# Design review: a nanobody against a Rhodospirillales histidine phosphatase family protein

An exposed strand flanked by loops poses two chemical problems at once: its backbone offers hydrogen bonds that demand precise geometry, while the aromatic and aliphatic side chains around it are hard to cover without burying polar groups. A histidine phosphatase family protein from Rhodospirillales presented such a site to a nanobody. All structures and binding outcomes here were computed predictions, with no experimental backing.

Target sequence: MLTATEFYFLRHGETDWNLQGRAQGQTDVPLNDRGRAQARAAQSLTKHLPITRICSSPLSRALETAEILQEALGCSLEVIEELRECSWGVCEGGSKGDWFQDWKSSLSNPVGAEPYEAFLKRALQGLNKALTYPGPVLIVAHGGVYWSVQKHAALGAEFDLPNTVPVRHEPPREGFPWWQASELDGYPRECNGIEQ

Starting nanobody: QVQLVESGGGLVQAGGSLRLSCAASGILSRINVMGWYRQAPGKERELVAGILLVNGSTYYADSVKGRFTISRDNAKNTVYLQMNSLKPEDTAVYYCAAIQIFLNLKDYWGQGTQVTVSS

Modelled complex:
């Protein structure tokens, strides 16, 4: 069960393997130049938020993103091993094809990969470790880790989180017993425009 | 764009029943919660009953528990509120709402339907 507290989540900046459509998993692919620029641009989105701790995956693409954000936020950064992306074993470096859908449906498991449900449980452990710190916490990690947030917060159908867009998560509360999320992409949007 | 059309309101005596309907049309892919809010004169709008679309979990305000039941017909994109054992305190404008998963996106509201419970 995901710890019911406010937090922010941010997917790491772009890597060359993102650009090439290659499965990264636990292969330690670094940020590319655009990924670093994305992280620097995200400073303007995060520096005014009431974030008191950053928790990051140890993989360099996430850690470097977190370090760049730390420059503007000025708070402590913790590395949490369980926030690593899923291992896809022998399929890392290749394109996501039929094996990916079979894996995600628990129909098969590539050699050396974490089974999908085991990965979601391990990612939840990492998420809850991050949420033990006095918050709000900013979690910097991966697309697969966010699937665990989506599942355990019941956020609806899965979607791919864009690189470096922070997402605020608000826990269940009296009068609204469900999680809510907000993308903080900087575009003004009509707040609850009530069409009476 | 999502449009919500409520129906089923009206005047009813205390102890009676009404069934509200909310038909949704448009692009519903980002809608997370559908529900019914009400607003009585001089009061804030409150969530009366809601349903989380991904798993069907429901919410009821304490004031209506055991008397109101929310349900949905996925094939028609319609949400219903069965209101039994109505009390004068239930008098309000009832609004259907479609709440998106991300709050920075527009929530959608119906035009409202009046429910009046006479003693």
């Amino acid at each position: 069960m995901l710890t019911a507290t406010e937090f922010y989540f941010l997917r790491h900046g772009e890597t060359d393997w993102n650009l090439q459509g290659r499965a990264q998993g636990q292969t330690d692919v670094p940020l590319n130049d655009r990924g670093r620029a994305q992280a620097r641009a995200a400073q303007s989105l995060t520096k005014h938020l009431p974030i008191t701790r950053i928790c990051s995956s140890p993989l360099s693409r996430a850690l470097e993103t977190a370090e760049i954000l730390q420059e503007a936020l000025g708070c402590s950064l913790e590395v949490i091993e369980e926030l690593r992306e899923c291992s896809w074993g022998v399929c890392e470096g290749g394109s996501k094809g039929d094996w990916f859908q079979d894996w995600k449906s628990s129909l098969s498991n590539p050699v050396g990969a974490e089974p999908y449900e085991a990965f979601l449980k391990r990612a939840l452990q990492g998420l809850n470790k991050a949420l033990t710190y006095p918050g709000p916490v900013l979690i910097v990690a991966h697309g697969g880790v966010y699937w665990s947030v989506q599942k355990h917060a019941a956020l609806g159908a899965e979607f791919d989180l864009p690189n470096t867009v922070p997402v605020r998560h608000e826990p269940p509360r009296e009068g609204f017993p469900w999680w809510q999320a907000s993308e903080l992409d900087g575009y003004p949007r009509e707040c609850n425009g009530i069409e009476q | 764009q999502v449009q919500l059309v409520e129906s089923g309101g009206g005047l009813v005596q205390a102890g009676g029943s009404l069934r509200l309907s909310c038909a949704a049309s448009g692009i519903l892919s980002r809608i997370n919660v559908m529900g019914w809010y009400r607003q009585a004169p001089g009061k804030e709008r409150e969530l009366v009953a809601g349903i989380l679309l991904v798993n069907g979990s429901t919410y009821y305000a304490d004031s209506v528990k055991g008397r109101f039941t929310i349900s949905r017909d996925n094939a028609k994109n319609t949400v219903y509120l069965q209101m039994n054992s109505l009390k004068p305190e239930d008098t309000a404008v009832y609004y259907c709402a479609a709440i998106q998963i991300f709050l920075n996106l527009k929530d959608y509201w119906g035009q409202g339907t009046q429910v009046t419970v006479s003693s």

Residues are numbered sequentially along each chain, not by an antibody scheme.

In the starting model, binder Val33 in CDR1 and Leu52, Ser57 and Tyr59 in CDR2 surrounded target Trp178. Binder Val54 rested against target Ala154 and Gly156, and framework Leu47 met target Phe176. In CDR3, Ile101 and Leu103 paired their backbones with target Ala181, Phe102 lay against a patch including target Phe159, and Asn104 hydrogen-bonded to the backbone of target Glu183.

## CDR1 and CDR2 around target Trp178

The N32K variant, altered in CDR1, was predicted to be a far weaker binder than the starting design. Asn32 had only grazed target Ala154, Leu155, Gly156 and Trp179. Lysine gained a hydrogen bond to the Trp179 backbone, but binder Ile101 lost its backbone bond to target Ala181. The longer side chain may have made its new contact at the expense of CDR3 strand pairing.

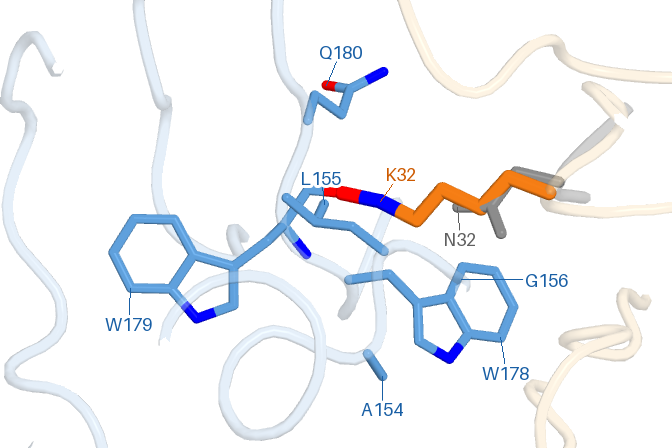
N32K is shown with the old side chain in gray, the new one in orange, and target residues including Leu155, Trp178 and Trp179 in blue. The close-ups each come from a single predicted structure, whose polar contacts are dashed; a bond that most other predictions lack is treated as absent in the text.

Against the starting design, L52K with S57A in CDR2 likely lost on binding by a wide margin. Leu52 had lain against target Trp178 and Ser57 had hydrogen-bonded to it, whereas the variant could not be placed reliably. Either a charge in place of leucine or the missing hydroxyl could have been responsible.

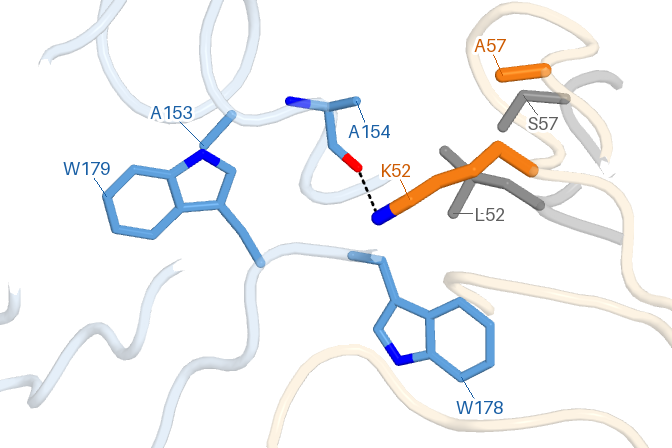
L52K and S57A are shown with target Ala153, Ala154, Trp178 and Trp179.

When L52T and T58V were applied to CDR2, predicted binding went down sharply. No dependable complex emerged. Threonine is shorter and more polar than Leu52 and plausibly covered target Trp178 less well, while Thr58 had only brushed that residue. The two effects were not separated.

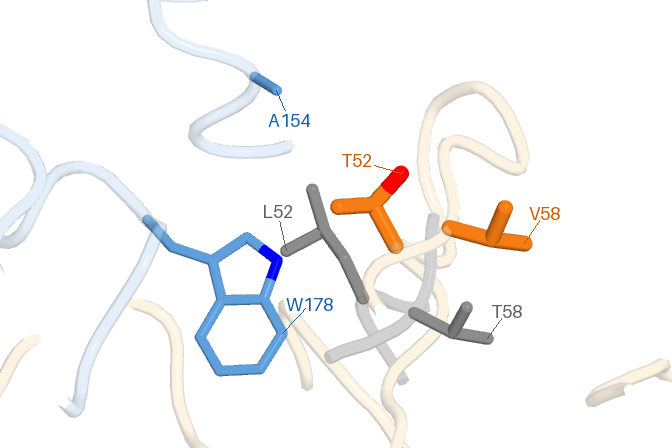
L52T and T58V appear with target Ala154 and Trp178.

N55E in CDR2, compared with the starting design, produced much looser modelled binding. Asparagine and glutamate both made only glancing contact with target Ala154, so the contacts did not explain the loss.

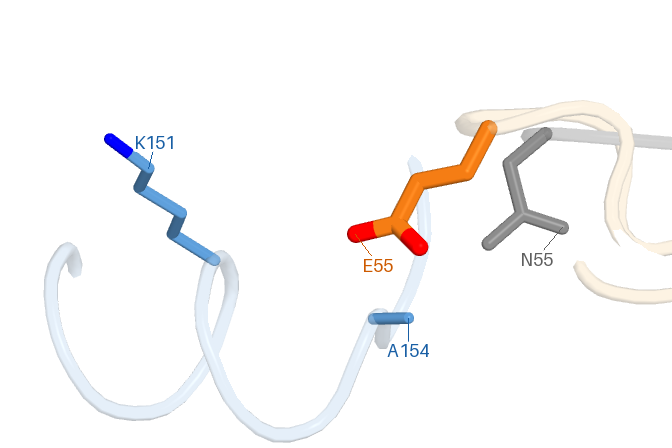
N55E is shown with target Lys151 and Ala154.

The Y59R variant, also in CDR2, was a far weaker predicted binder than the starting design. Tyr59 had spanned target Gly175, Pro177 and Trp178, and arginine left no trustworthy binding geometry. An aromatic ring stacks well against proline and tryptophan, and a flexible, charged chain was probably a poor replacement.

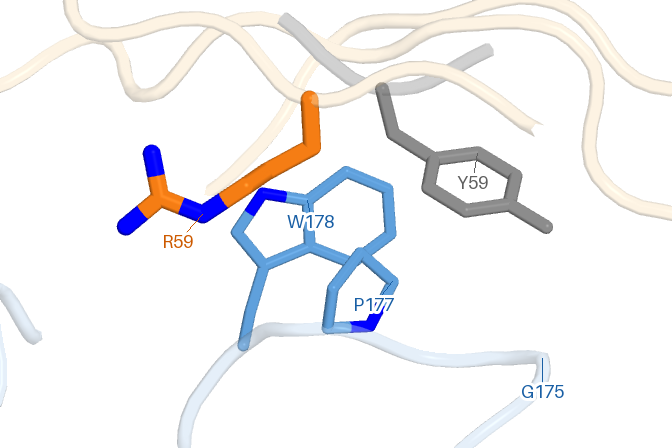
Y59R appears with target Gly175, Pro177 and Trp178.

Against the starting design, I51V with T58I likely won on binding, and this variant became the current lead. Both CDR2 positions were at the very margin of target Trp178 before and after, leaving the predicted gain unexplained by contacts. The pair may have adjusted how neighboring binder Leu52 and Tyr59 were presented, but neither substitution was tested alone.

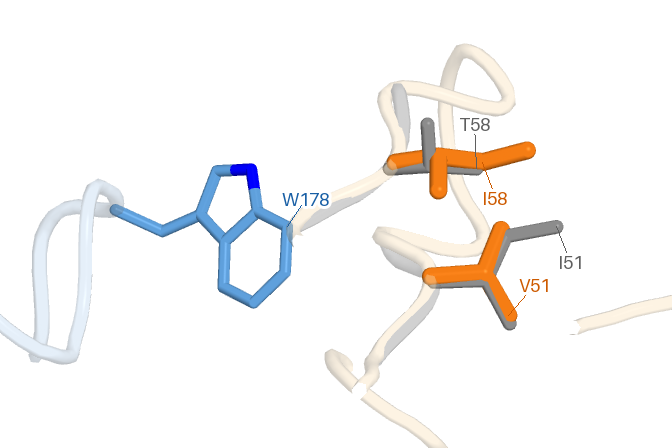
I51V and T58I are shown with target Trp178.

When S57A alone was applied to CDR2 of the current lead, computed binding went down. Alanine could not keep the serine's hydrogen bond to target Trp178 and found no persistent contact of its own. The nanobody shifted: its Leu47 moved from target Phe176 to Pro177 and Trp178, its Ile99 reached Phe176, and its Tyr59 left Gly175 and Trp178. The hydroxyl apparently helped to hold this lead's orientation.

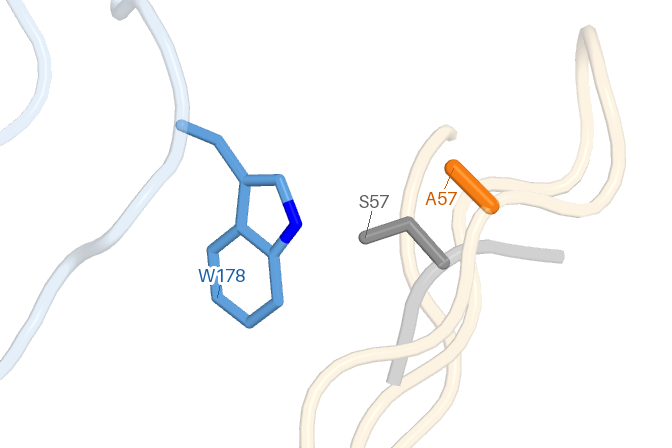
S57A appears with target Trp178.

## The target's strand edge and flanking loops

Y59Q in CDR2 with L103I in CDR3, compared with the current lead, produced much looser predicted binding. Gln59 retained target Pro177 and Trp178 but not Gly175. Leu103 had rested on target Gln180 and paired with the Ala181 backbone, whereas Ile103 made no lasting contact. The binder moved, and its Ser57 lost the bond to target Trp178. Branching close to the backbone may have disturbed the strand pairing, although removal of the tyrosine ring could also have mattered.

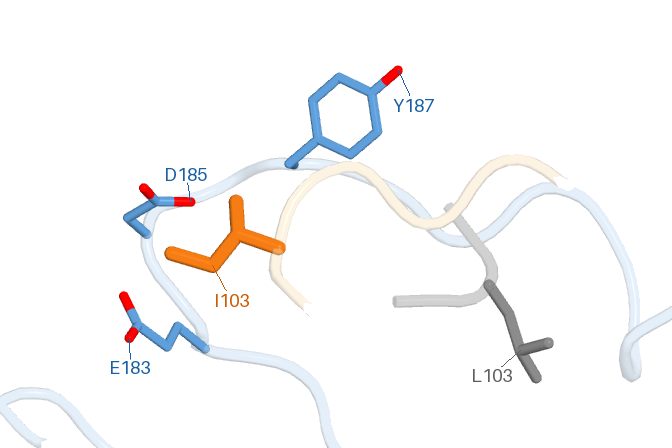
L103I is shown with target Glu183, Asp185 and Tyr187, with the old binder laid onto the new pose.

The V33D variant, altered in CDR1, was expected to be a far weaker binder than the current lead. Val33 had sat against target Trp178, and with aspartate no reliable placement was found. Holding a carboxylate against the indole would probably cost it hydration without supplying a countercharge.

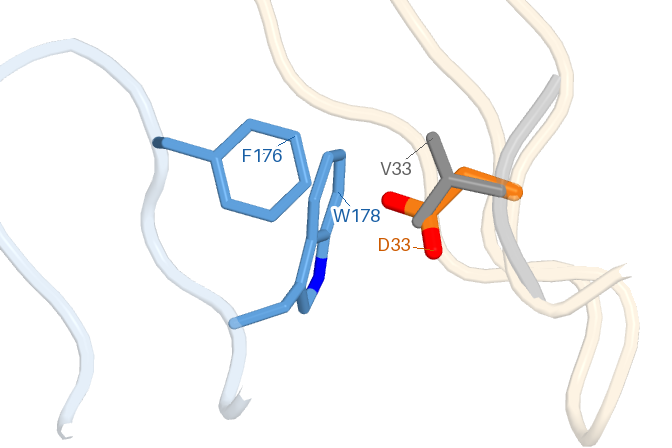
V33D is shown with target Phe176 and Trp178, with the variant laid onto the earlier design's pose.

Against the current lead, V51Q with N55F in CDR2 was predicted to lose on binding. Position 51 gave up its faint contact with target Trp178, while Phe55 settled on target Ala154 and Gly156, where asparagine had only skimmed Ala154. In the shifted complex, binder Val54 left Ala154 and binder Ser57 lost its bond to Trp178. The ring may have merely displaced existing packing, or glutamine may have unsettled CDR2.

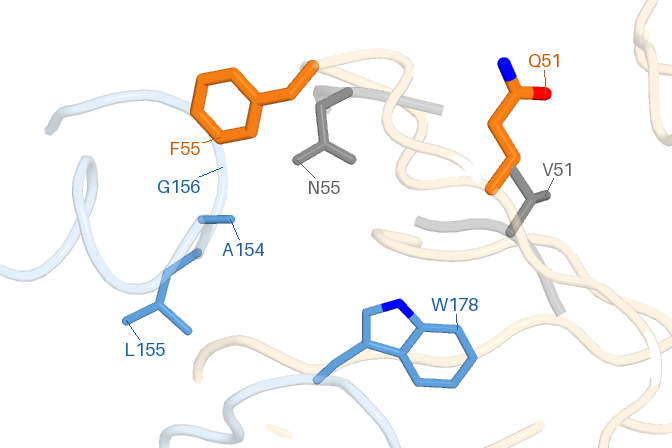
N55F and V51Q appear with target Ala154, Leu155, Gly156 and Trp178.

When V54D and Y59G were applied to the current lead, modelled binding fell steeply. Asp54 kept only a trace of the valine's contact with target Ala154 and none with Gly156, and Gly59 scarcely reached target Pro177 and Trp178. The accompanying shift also brought binder Asp62 near target Glu174, a like charge. Losing nonpolar cover at both CDR2 positions was a plausible cause, perhaps compounded by that repulsion.

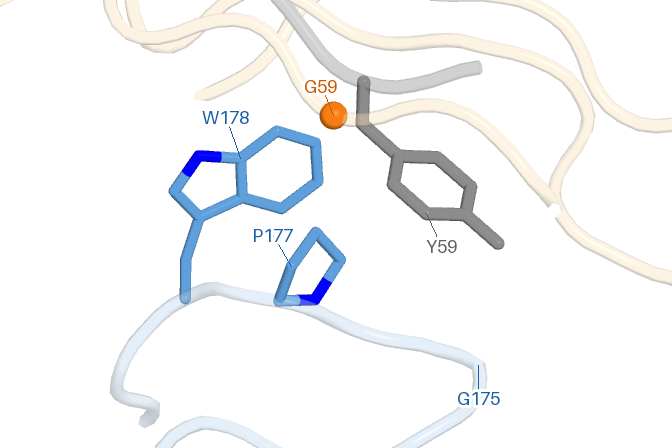
Y59G is shown with target Gly175, Pro177 and Trp178.

L52F in CDR2 with L103S in CDR3, compared with the current lead, produced far looser computed binding. Phe52 kept target Trp178 and added Ala154, which binder Val54 relinquished. Ser103 preserved the backbone bond to target Ala181 but lost the leucine's contact with Gln180. Backbone pairing may have needed side-chain packing to support it, or the larger ring may have crowded CDR2.

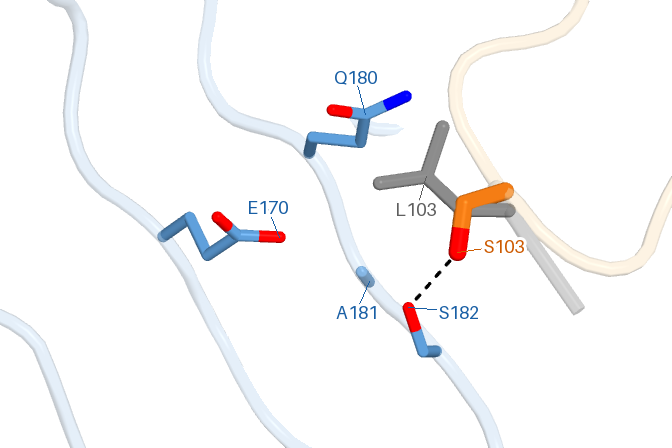
L103S appears with target Glu170, Gln180, Ala181 and Ser182.

## CDR3 and the interface rim

The variant combining R30S in CDR1 with Q100R in CDR3 was a stronger predicted binder than the current lead and replaced it. Neither position consistently touched the target before or after. The binder nevertheless shifted: its Asn32 hydrogen-bonded to the backbone of target Leu155, its Ile99 met target Phe176, and its Ile101 exchanged target Phe159 for Gln180, while its Phe102 left target Ser182. The benefit seemed indirect, perhaps through loop conformation, and could not be assigned to either substitution.

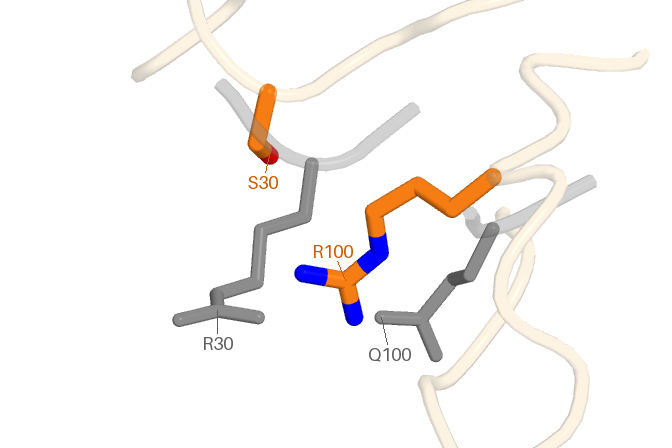
Q100R and R30S are shown with no target residue close enough to be drawn.

Against this new lead, D107F in CDR3 won on predicted binding and was carried forward. Asp107 had had no stable partner on the target, whereas phenylalanine lay against target Phe176. As the complex adjusted, binder Leu47 moved from Phe176 to Pro177 and Trp178, and binder Leu52 gained Ala154. Binder Ser57 lost its bond to Trp178, and binder Tyr59 left Gly175. Covering the target's ring with another aromatic ring probably outweighed those losses.

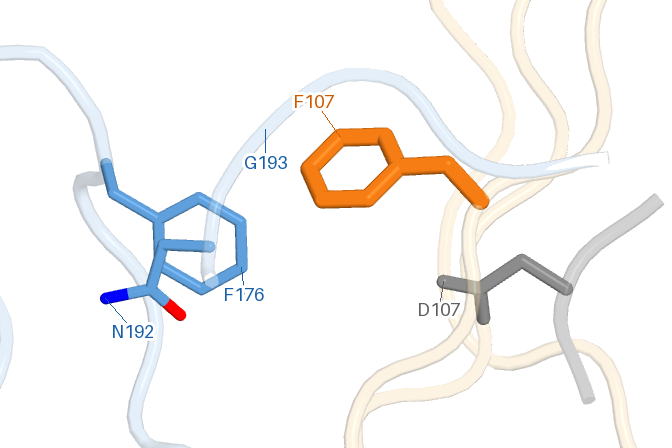
D107F appears with target Phe176, Asn192 and Gly193.

When F102L and K106R were applied to CDR3 of the current lead, expected binding dropped greatly. Phe102 had by then occupied a patch formed by target Tyr146, Gln150, Leu155, Phe159 and Ala181, of which leucine kept only Leu155. Position 106 stayed peripheral, trading a light contact with target Glu195 for similar ones with Glu190, Cys191 and Asn192. Binder Leu103 regained its backbone bond to target Ala181, but binder Ile101 lost Leu155 and Trp179. Loss of the broad ring was the likelier cause, though it was not isolated.

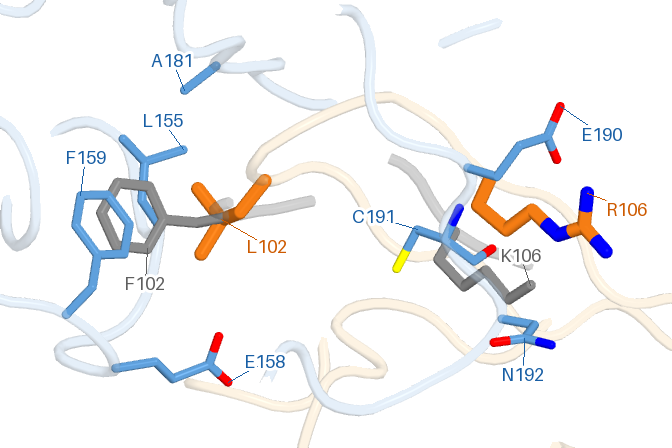
F102L and K106R are shown with target residues including Leu155, Phe159, Ala181 and Glu190.

## The complete interface

The best design carried R30S, I51V, T58I, Q100R and D107F. It was predicted to bind far better than the starting nanobody, and its interface was modelled with confidence.

Final nanobody: QVQLVESGGGLVQAGGSLRLSCAASGILSSINVMGWYRQAPGKERELVAGVLLVNGSIYYADSVKGRFTISRDNAKNTVYLQMNSLKPEDTAVYYCAAIRIFLNLKFYWGQGTQVTVSS

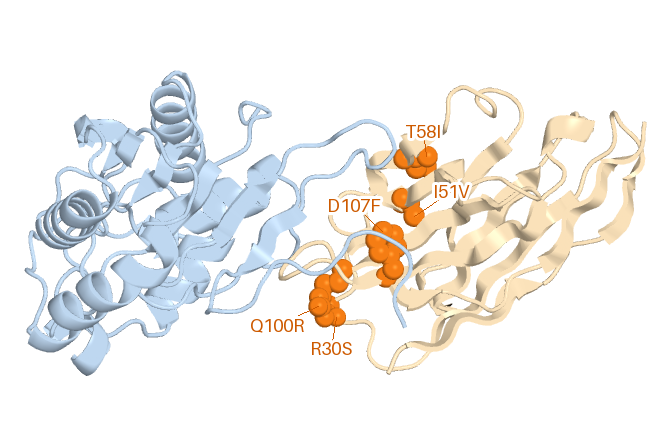
The whole final complex is shown with the target in pale blue, the binder in pale orange, and side chains that differ from the start as orange spheres.

The predictions favored nonpolar cover for the target loop from Phe176 to Trp178. Binder Val33, Leu47 and Leu52 supplied aliphatic surfaces for Trp178, binder Tyr59 laid a ring against Pro177, and binder Ile99, Ile101, Leu105 and Phe107 gathered around Phe176. Binder Val54 provided a small hydrophobic contact with target Ala154 and Gly156. Serine was preferred to alanine at binder position 57, although its hydrogen bond was absent from the final model.

Along the target strand, the predictions favored backbone pairing accompanied by hydrophobic side chains. Binder Ile101 and Asn104 finally bonded to target Ala181, with leucine at binder position 103 lying along the strand and an aromatic ring at 102 reaching target Tyr146 and Phe159.

The predictions disfavored variants that put charges at binder positions 32, 33, 52, 54, 55 or 59, or that replaced Leu52, Tyr59, Phe102 or Leu103, although much of that evidence came from paired substitutions. An added hydrogen bond or contact did not guarantee a gain. Modelled binding improved when the central contact residues were kept and the positions around them were varied.